# Changing a nanobody against UPF0235 protein GX648_06580

The target is UPF0235 protein GX648_06580, from the TACK group, or possibly one domain of it: MKINETKDGTTISIFVKPNSPKFKIEYDHEDIIVHSTEEPVKGKVNKEIIKEVGKLLGSKVEIISGLTSKQKVLLIINADKTDVEHTLKRAV

The starting nanobody, numbered sequentially along its chain: QVQLQESGGGLVQPGGSLRLSCAASGDVSSILVLGWYRQSPGKQRELVATILDSGRANHVYSVKGRFTISRENAKNAWYLQMNSLKPEDTGVYYCHAILEDLRESWGQGTQVTVSS

All structures here, and all judgements of whether a change helps binding, are computed rather than measured.

## Round 1: Asp53 to Tyr

Is changing the binder's Asp53 to Tyr predicted to strengthen or weaken binding? It is predicted to weaken it greatly.

Asp53, in CDR2, hydrogen-bonds to the target's His86 and forms a salt bridge with its Arg90. With tyrosine, the complex cannot be placed reliably, so we can only suspect the lost charge or the added bulk. The starting design remains our template, the best design so far.

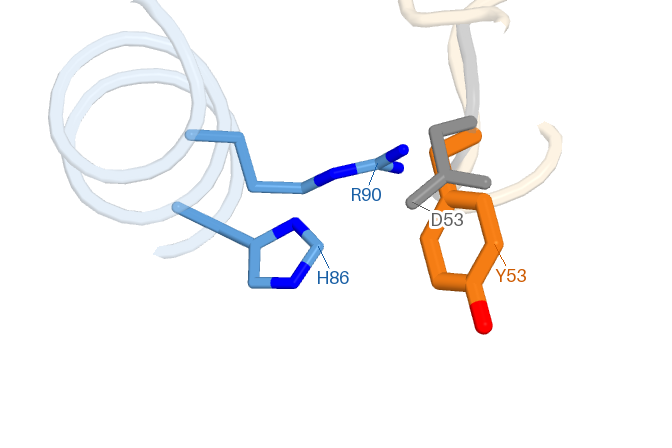
Asp53 to Tyr beside His86 and Arg90, with the old side chain gray, the new one orange and target residues blue. Here and below, any dashes link polar atoms that lie close in one sampled model; the text goes by what most predictions agree on, which may be fewer bonds.

## Round 2: Ser54 to Arg

How does Ser54 to Arg affect the bound state? It is predicted to stabilise it.

This CDR2 serine hydrogen-bonds to the target's Asp83. Arginine forms a salt bridge instead and lies against both Asp83 and His86, while the binder's Thr50 comes to rest on the target's Gly58. A long, positive side chain probably suits this acidic spot on the helix. Arg54 joins the template.

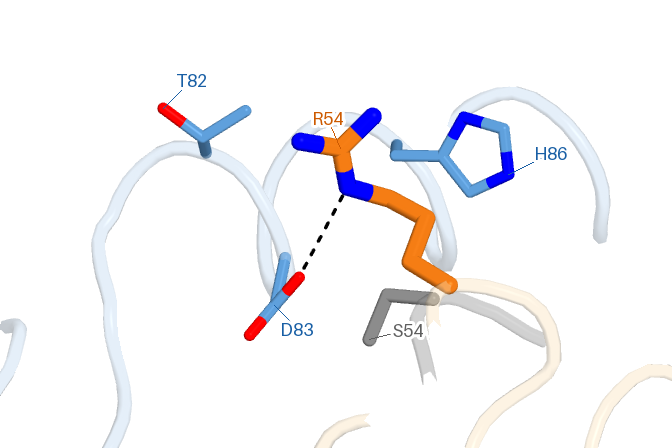
Ser54 to Arg, with the target's Thr82, Asp83 and His86.

## Round 3: Leu102 to His

Is Leu102 to His a gain or a loss for binding? The prediction is a loss.

Leu102, in CDR3, nestles against the target's Phe23, Lys24 and Leu56. Histidine keeps Lys24 and hydrogen-bonds to the backbone of Ala91, but leaves Phe23 and Leu56. The binder's Leu52 also loses the target's Leu57. A polar ring seems a poor substitute in this largely greasy patch, and leucine stays.

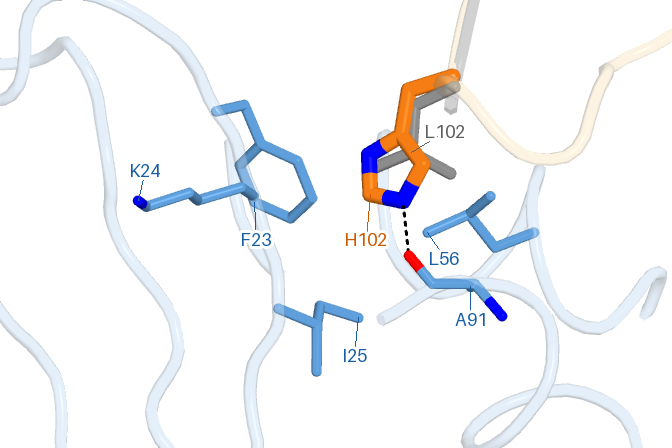
Leu102 to His, with the target's Phe23, Lys24, Ile25, Leu56 and Ala91.

## Round 4: Asp53 to Glu

Does the Asp53 to Glu variant hold the target more tightly? Seemingly not; its predicted grip stays similar.

Glutamate preserves the hydrogen bond to the target's His86 and the salt bridge to Arg90, and leans against both. Elsewhere, the binder's Leu32 gains contact with the target while its Thr50 and Glu100 lose some. Extra length appears tolerable when the charge is preserved. The template keeps Asp53.

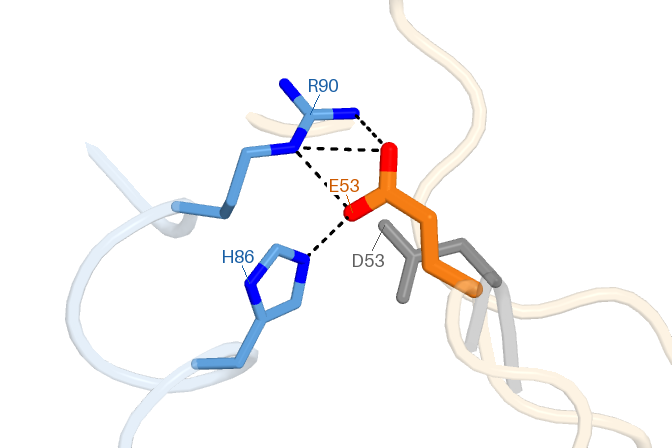
Asp53 to Glu, with the target's His86 and Arg90.

## Round 5: Arg54 to Tyr

Is Arg54 to Tyr an upgrade? No, it is a large predicted downgrade.

Tyrosine still covers the target's Asp83 and His86, but cannot form the salt bridge. The binder's Leu52 and Arg56 also slip off Asp83, and Asn58 replaces Thr50 in resting on the target's Gly58. Since arginine outdoes both serine and tyrosine, charge probably matters more here than size. Arg54 stays.

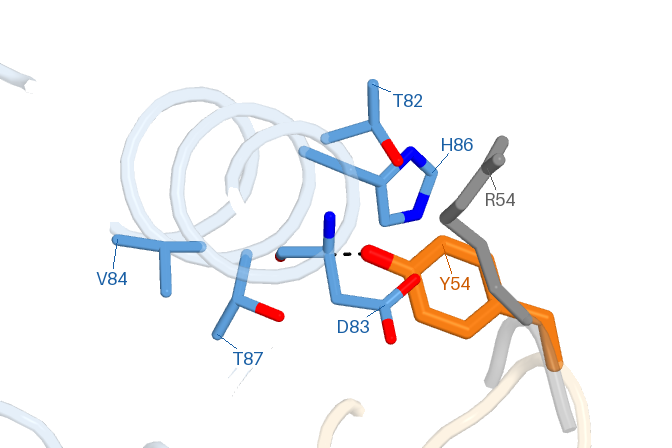
Arg54 to Tyr, with the target's Thr82, Asp83, Val84, His86 and Thr87.

## Round 6: Asn58 to Lys

What happens if we change Asn58 to Lys? Predicted binding gets weaker.

Asn58, in CDR2, hydrogen-bonds to the backbone of the target's Gly58. Lysine bonds to the backbone of Asn78 instead. The binder's Leu32 picks up the target's Leu56 and Thr87, and its His96 meets Lys55, but these do not compensate. The short amide may be better anchored than a long, flexible chain, and we keep it.

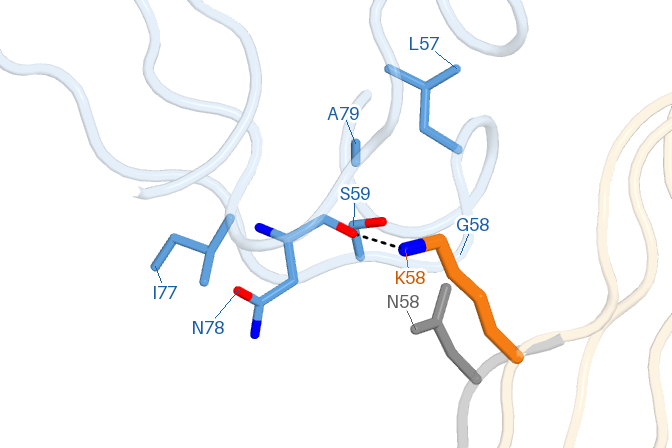
Asn58 to Lys, with target residues including Gly58 and Asn78.

## Round 7: Glu104 to Asp

Should we expect Glu104 to Asp to strengthen or weaken binding? It is predicted to weaken it.

Glu104, in CDR3, forms a salt bridge with the target's Lys55 but sits near the like-charged Glu52. Aspartate keeps the bridge and avoids that neighbour, so the contacts don't explain the loss. Perhaps the shorter chain reaches Lys55 less comfortably. Glu104 remains.

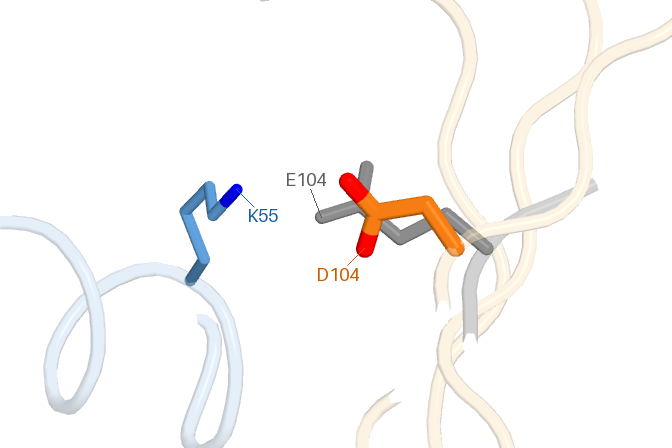
Glu104 to Asp, with the target's Lys55.

## Round 8: Leu99 to Thr

What does Leu99 to Thr do to the bound state? The modelled complex is stabilised.

Neither residue at this CDR3 position touches the target consistently. The binder's Leu32 gains contact with the target's Leu56 and Thr87, but it also does so in rounds 4 and 6 without an overall benefit. The contacts leave this gain unexplained, though an effect on loop shape is possible. Thr99 enters the template.

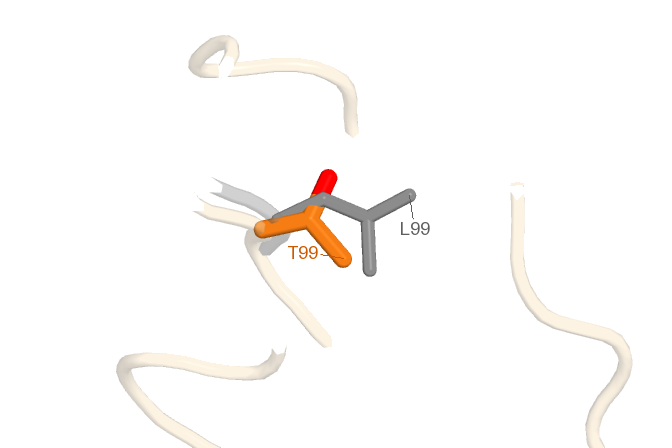
Leu99 to Thr, with no target residue close enough to draw.

## Round 9: Asp53 to Gln

Would you call Asp53 to Gln a gain or a loss? It is computed to be a loss.

Glutamine hydrogen-bonds to the target's His86 and Arg90, and the binder's Arg54 now touches the target's Thr82, but the salt bridge to Arg90 is gone. Similarly sized glutamate was tolerated, while neutral glutamine and tyrosine both fall short, which points to the negative charge. Asp53 stays.

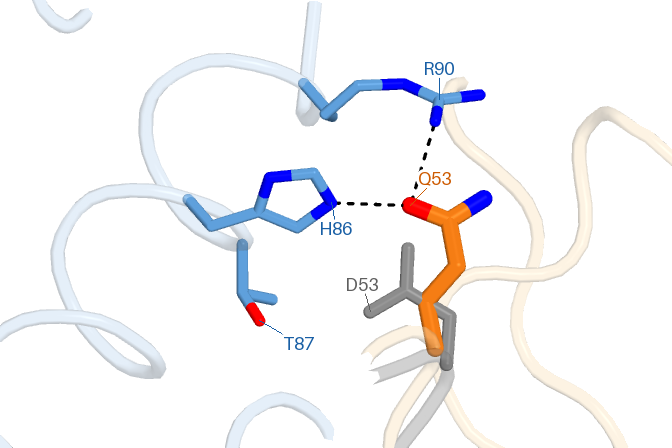
Asp53 to Gln, with the target's His86, Thr87 and Arg90.

## Round 10: Ser29 to Asn

Does Ser29 to Asn tighten the binder's hold? Apparently not; the modelled grip is much the same.

This CDR1 residue hydrogen-bonds to the target's Arg90 through its own backbone. Asparagine makes the same bond, which probably explains why the side chain matters little. The template keeps serine.

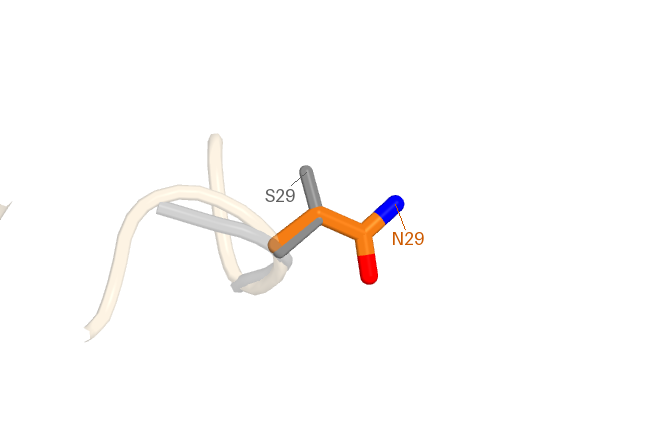
Ser29 to Asn, with no target residue near enough to be shown.

## Round 11: Val33 to Thr

Is Val33 to Thr an upgrade? Yes, the prediction is an upgrade.

Val33, in CDR1, sits against the target's Leu56. Threonine has nearly the same branched shape, with a hydroxyl replacing a methyl group. It retains the contact and adds a hydrogen bond to the backbone of Leu56, apparently gaining a polar anchor without sacrificing fit. Thr33 is carried into the template.

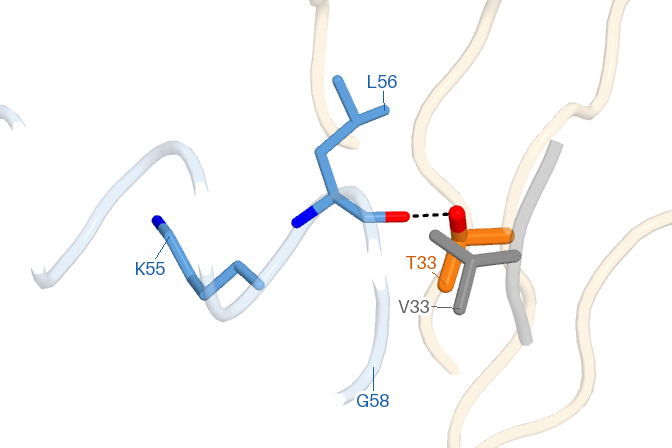
Val33 to Thr, with the target's Lys55, Leu56 and Gly58.

## Round 12: Thr33 to Phe

What happens to binding if we go with Thr33 to Phe? It is predicted to get much weaker.

Phenylalanine has no hydroxyl for the backbone of the target's Leu56, and no dependable bound arrangement emerges. Valine managed without that bond, so the likelier problem is a large ring in a tight space. We keep Thr33.

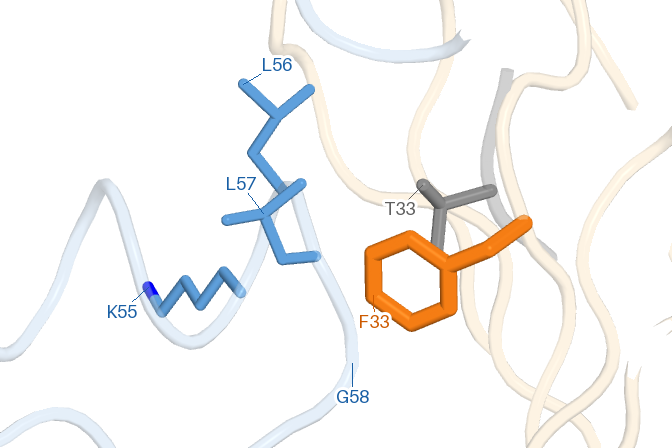
Thr33 to Phe, with the target's Lys55, Leu56, Leu57 and Gly58.

## Round 13: Ser29 to Asn

On a template that now carries Thr33, does Ser29 to Asn strengthen or weaken binding? Neither; predicted binding stays about the same.

Once again, both residues use their backbone to bond to the target's Arg90, and the new side chain adds no contact. Ser29 stays.

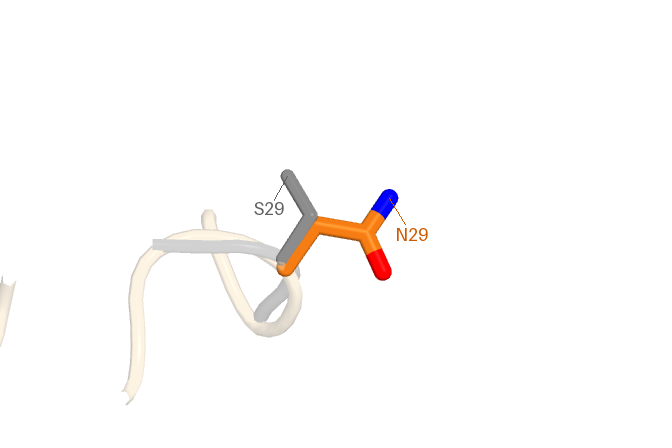
Ser29 to Asn, with no target residue within drawing range.

## Round 14: Thr50 to Asn

How would you characterise the impact of Thr50 to Asn on the bound state? It is strongly destabilised in the prediction.

Thr50, in CDR2, rests on the target's Gly58, whereas asparagine only grazes Gly58 and Lys55. The binder's Asn58 loses its bond to Gly58, and its Leu32 leaves the target's Thr87. New contacts from the binder's Ile31 and Asp53 around the target's Arg90 do not make up for this. Threonine's compact shape may help seat this part of the interface, and it stays.

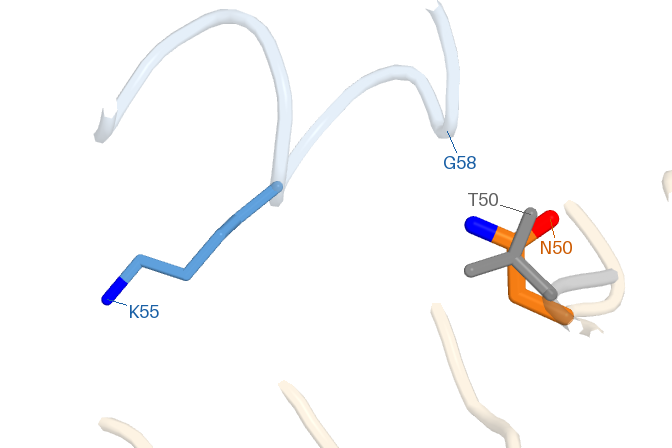
Thr50 to Asn, with the target's Lys55 and Gly58.

## Round 15: Thr33 to Ser

Is Thr33 to Ser a gain or a loss? By prediction, a heavy loss.

Serine keeps the hydrogen bond to the backbone of the target's Leu56 but, lacking threonine's methyl group, no longer fits snugly against that residue. The binder's Leu52 loses the target's Asp83, while its Ile31 gains a backbone bond to Arg90. A hydroxyl alone seems insufficient, so Thr33 remains.

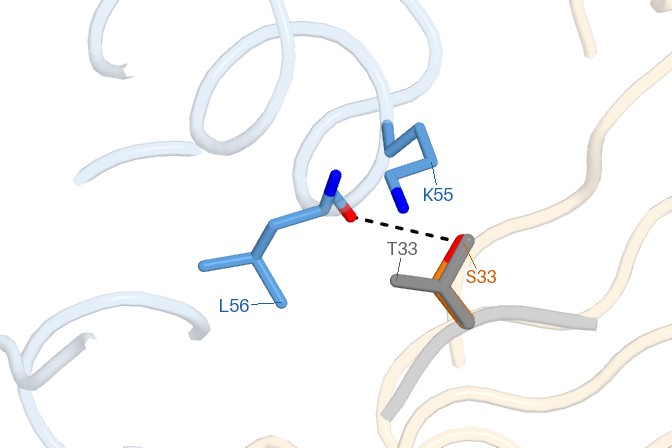
Thr33 to Ser, with the target's Lys55 and Leu56.

## Round 16: Arg56 to Tyr

Does the Arg56 to Tyr variant hold on more tightly? Seemingly not; its predicted grip loosens.

Both side chains at this CDR2 position hydrogen-bond to the backbone of the target's Asn78 and lie against Asp83. Elsewhere, the binder's Leu52 loses Asp83 and its Glu104 settles against the target's Lys55. These contacts give no clear explanation, though positive charge may be useful near the target's Asp80 and Asp83. We keep Arg56.

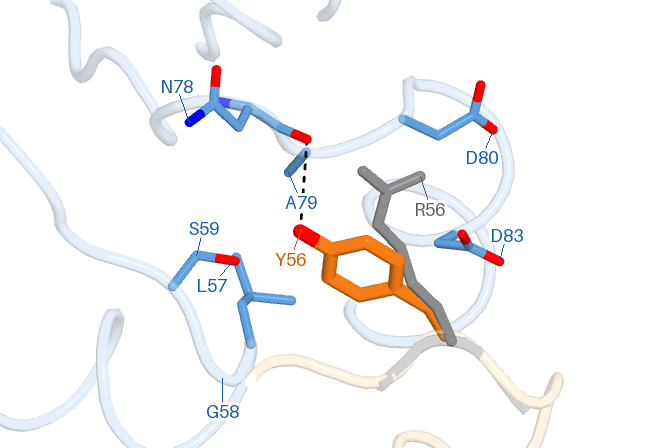
Arg56 to Tyr, with target residues including Asn78, Asp80 and Asp83.

## Round 17: Thr33 to Ala

Is Thr33 to Ala an upgrade? No, it is computed to be a severe downgrade.

Alanine loses the hydrogen bond and merely brushes the target's Lys55 and Leu56, and the binder's Leu52 again leaves the target's Asp83. Alongside serine and phenylalanine, this suggests a space sized for valine or threonine, with the hydroxyl helping once that space is filled. Thr33 stays.

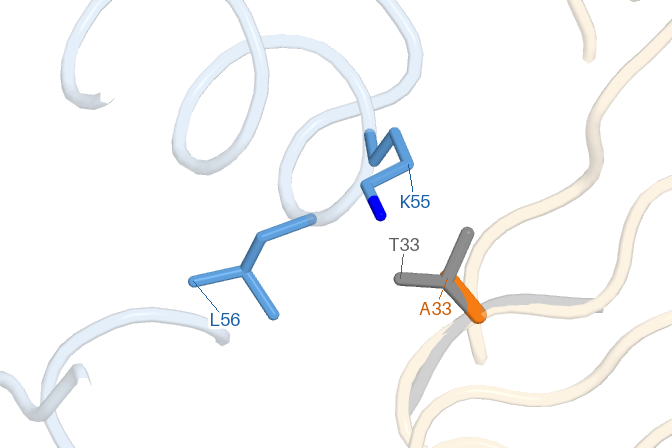
Thr33 to Ala, with the target's Lys55 and Leu56.

## Round 18: Leu102 to Phe

What happens if we change Leu102 to Phe? Predicted binding falls sharply.

Leucine at this point touches the target's Phe23, Lys24, Ile25 and Leu56. Phenylalanine keeps them all and adds Ala91, while the binder's Ile31 gains a backbone bond to the target's Arg90. The contacts don't account for the drop. Since histidine also does worse, the patch may suit leucine's shape better than a flat ring. Leu102 stays.

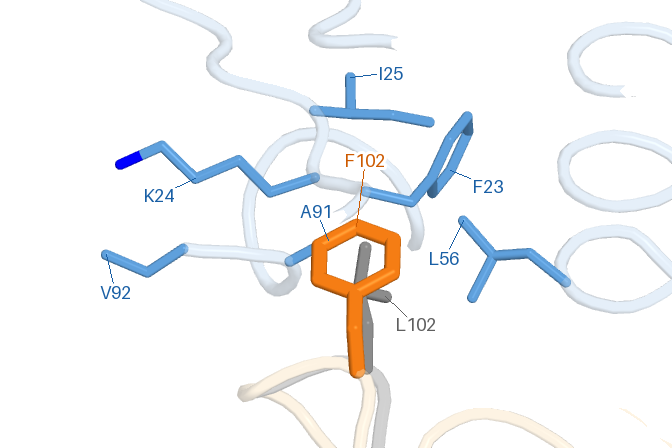
Leu102 to Phe, with the target's Phe23, Lys24, Ile25, Leu56, Ala91 and Val92.

## The resulting design

The best design combines Ser54 to Arg, Leu99 to Thr and Val33 to Thr. It is predicted to bind far better than the starting nanobody, with a confidently modelled interface.

Its sequence: QVQLQESGGGLVQPGGSLRLSCAASGDVSSILTLGWYRQSPGKQRELVATILDRGRANHVYSVKGRFTISRENAKNAWYLQMNSLKPEDTGVYYCHAITEDLRESWGQGTQVTVSS

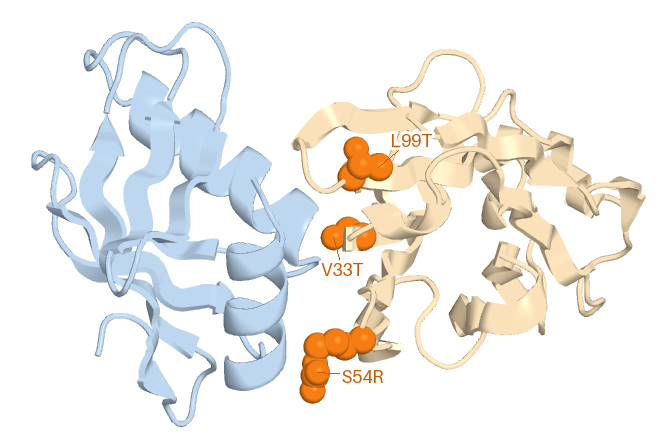
The whole final complex, with the target pale blue, the binder pale orange and the side chains that differ from the start as orange spheres.

## What this target wants from a binder

Along the target helix bearing Asp83, His86 and Arg90, the predictions favor matching charges. The binder does best with Asp or Glu at 53, facing Arg90, and arginines at 54 and 56, near Asp83. Its Leu32 and Glu100 also meet Arg90, though neither was varied.

Around the target's Leu56 and Gly58, the predictions favor exact fit. Binder position 33 wants threonine, which supplies both a branched shape and a hydroxyl. Thr50 and Asn58 suit the surface at Gly58, Leu102 suits the hydrophobic patch by Phe23, and Glu104 is preferred to aspartate opposite Lys55. Away from direct contact, Thr99 is favored over leucine for unclear reasons, and position 29, which bonds through its backbone, accepts Ser or Asn.

The predictions argue against neutralising position 53, shrinking position 33, or putting in aromatic rings, which fared worse at 33, 53, 54, 56 and 102. Extra contacts alone are a poor guide, since several variants gain them and are still predicted to bind more weakly.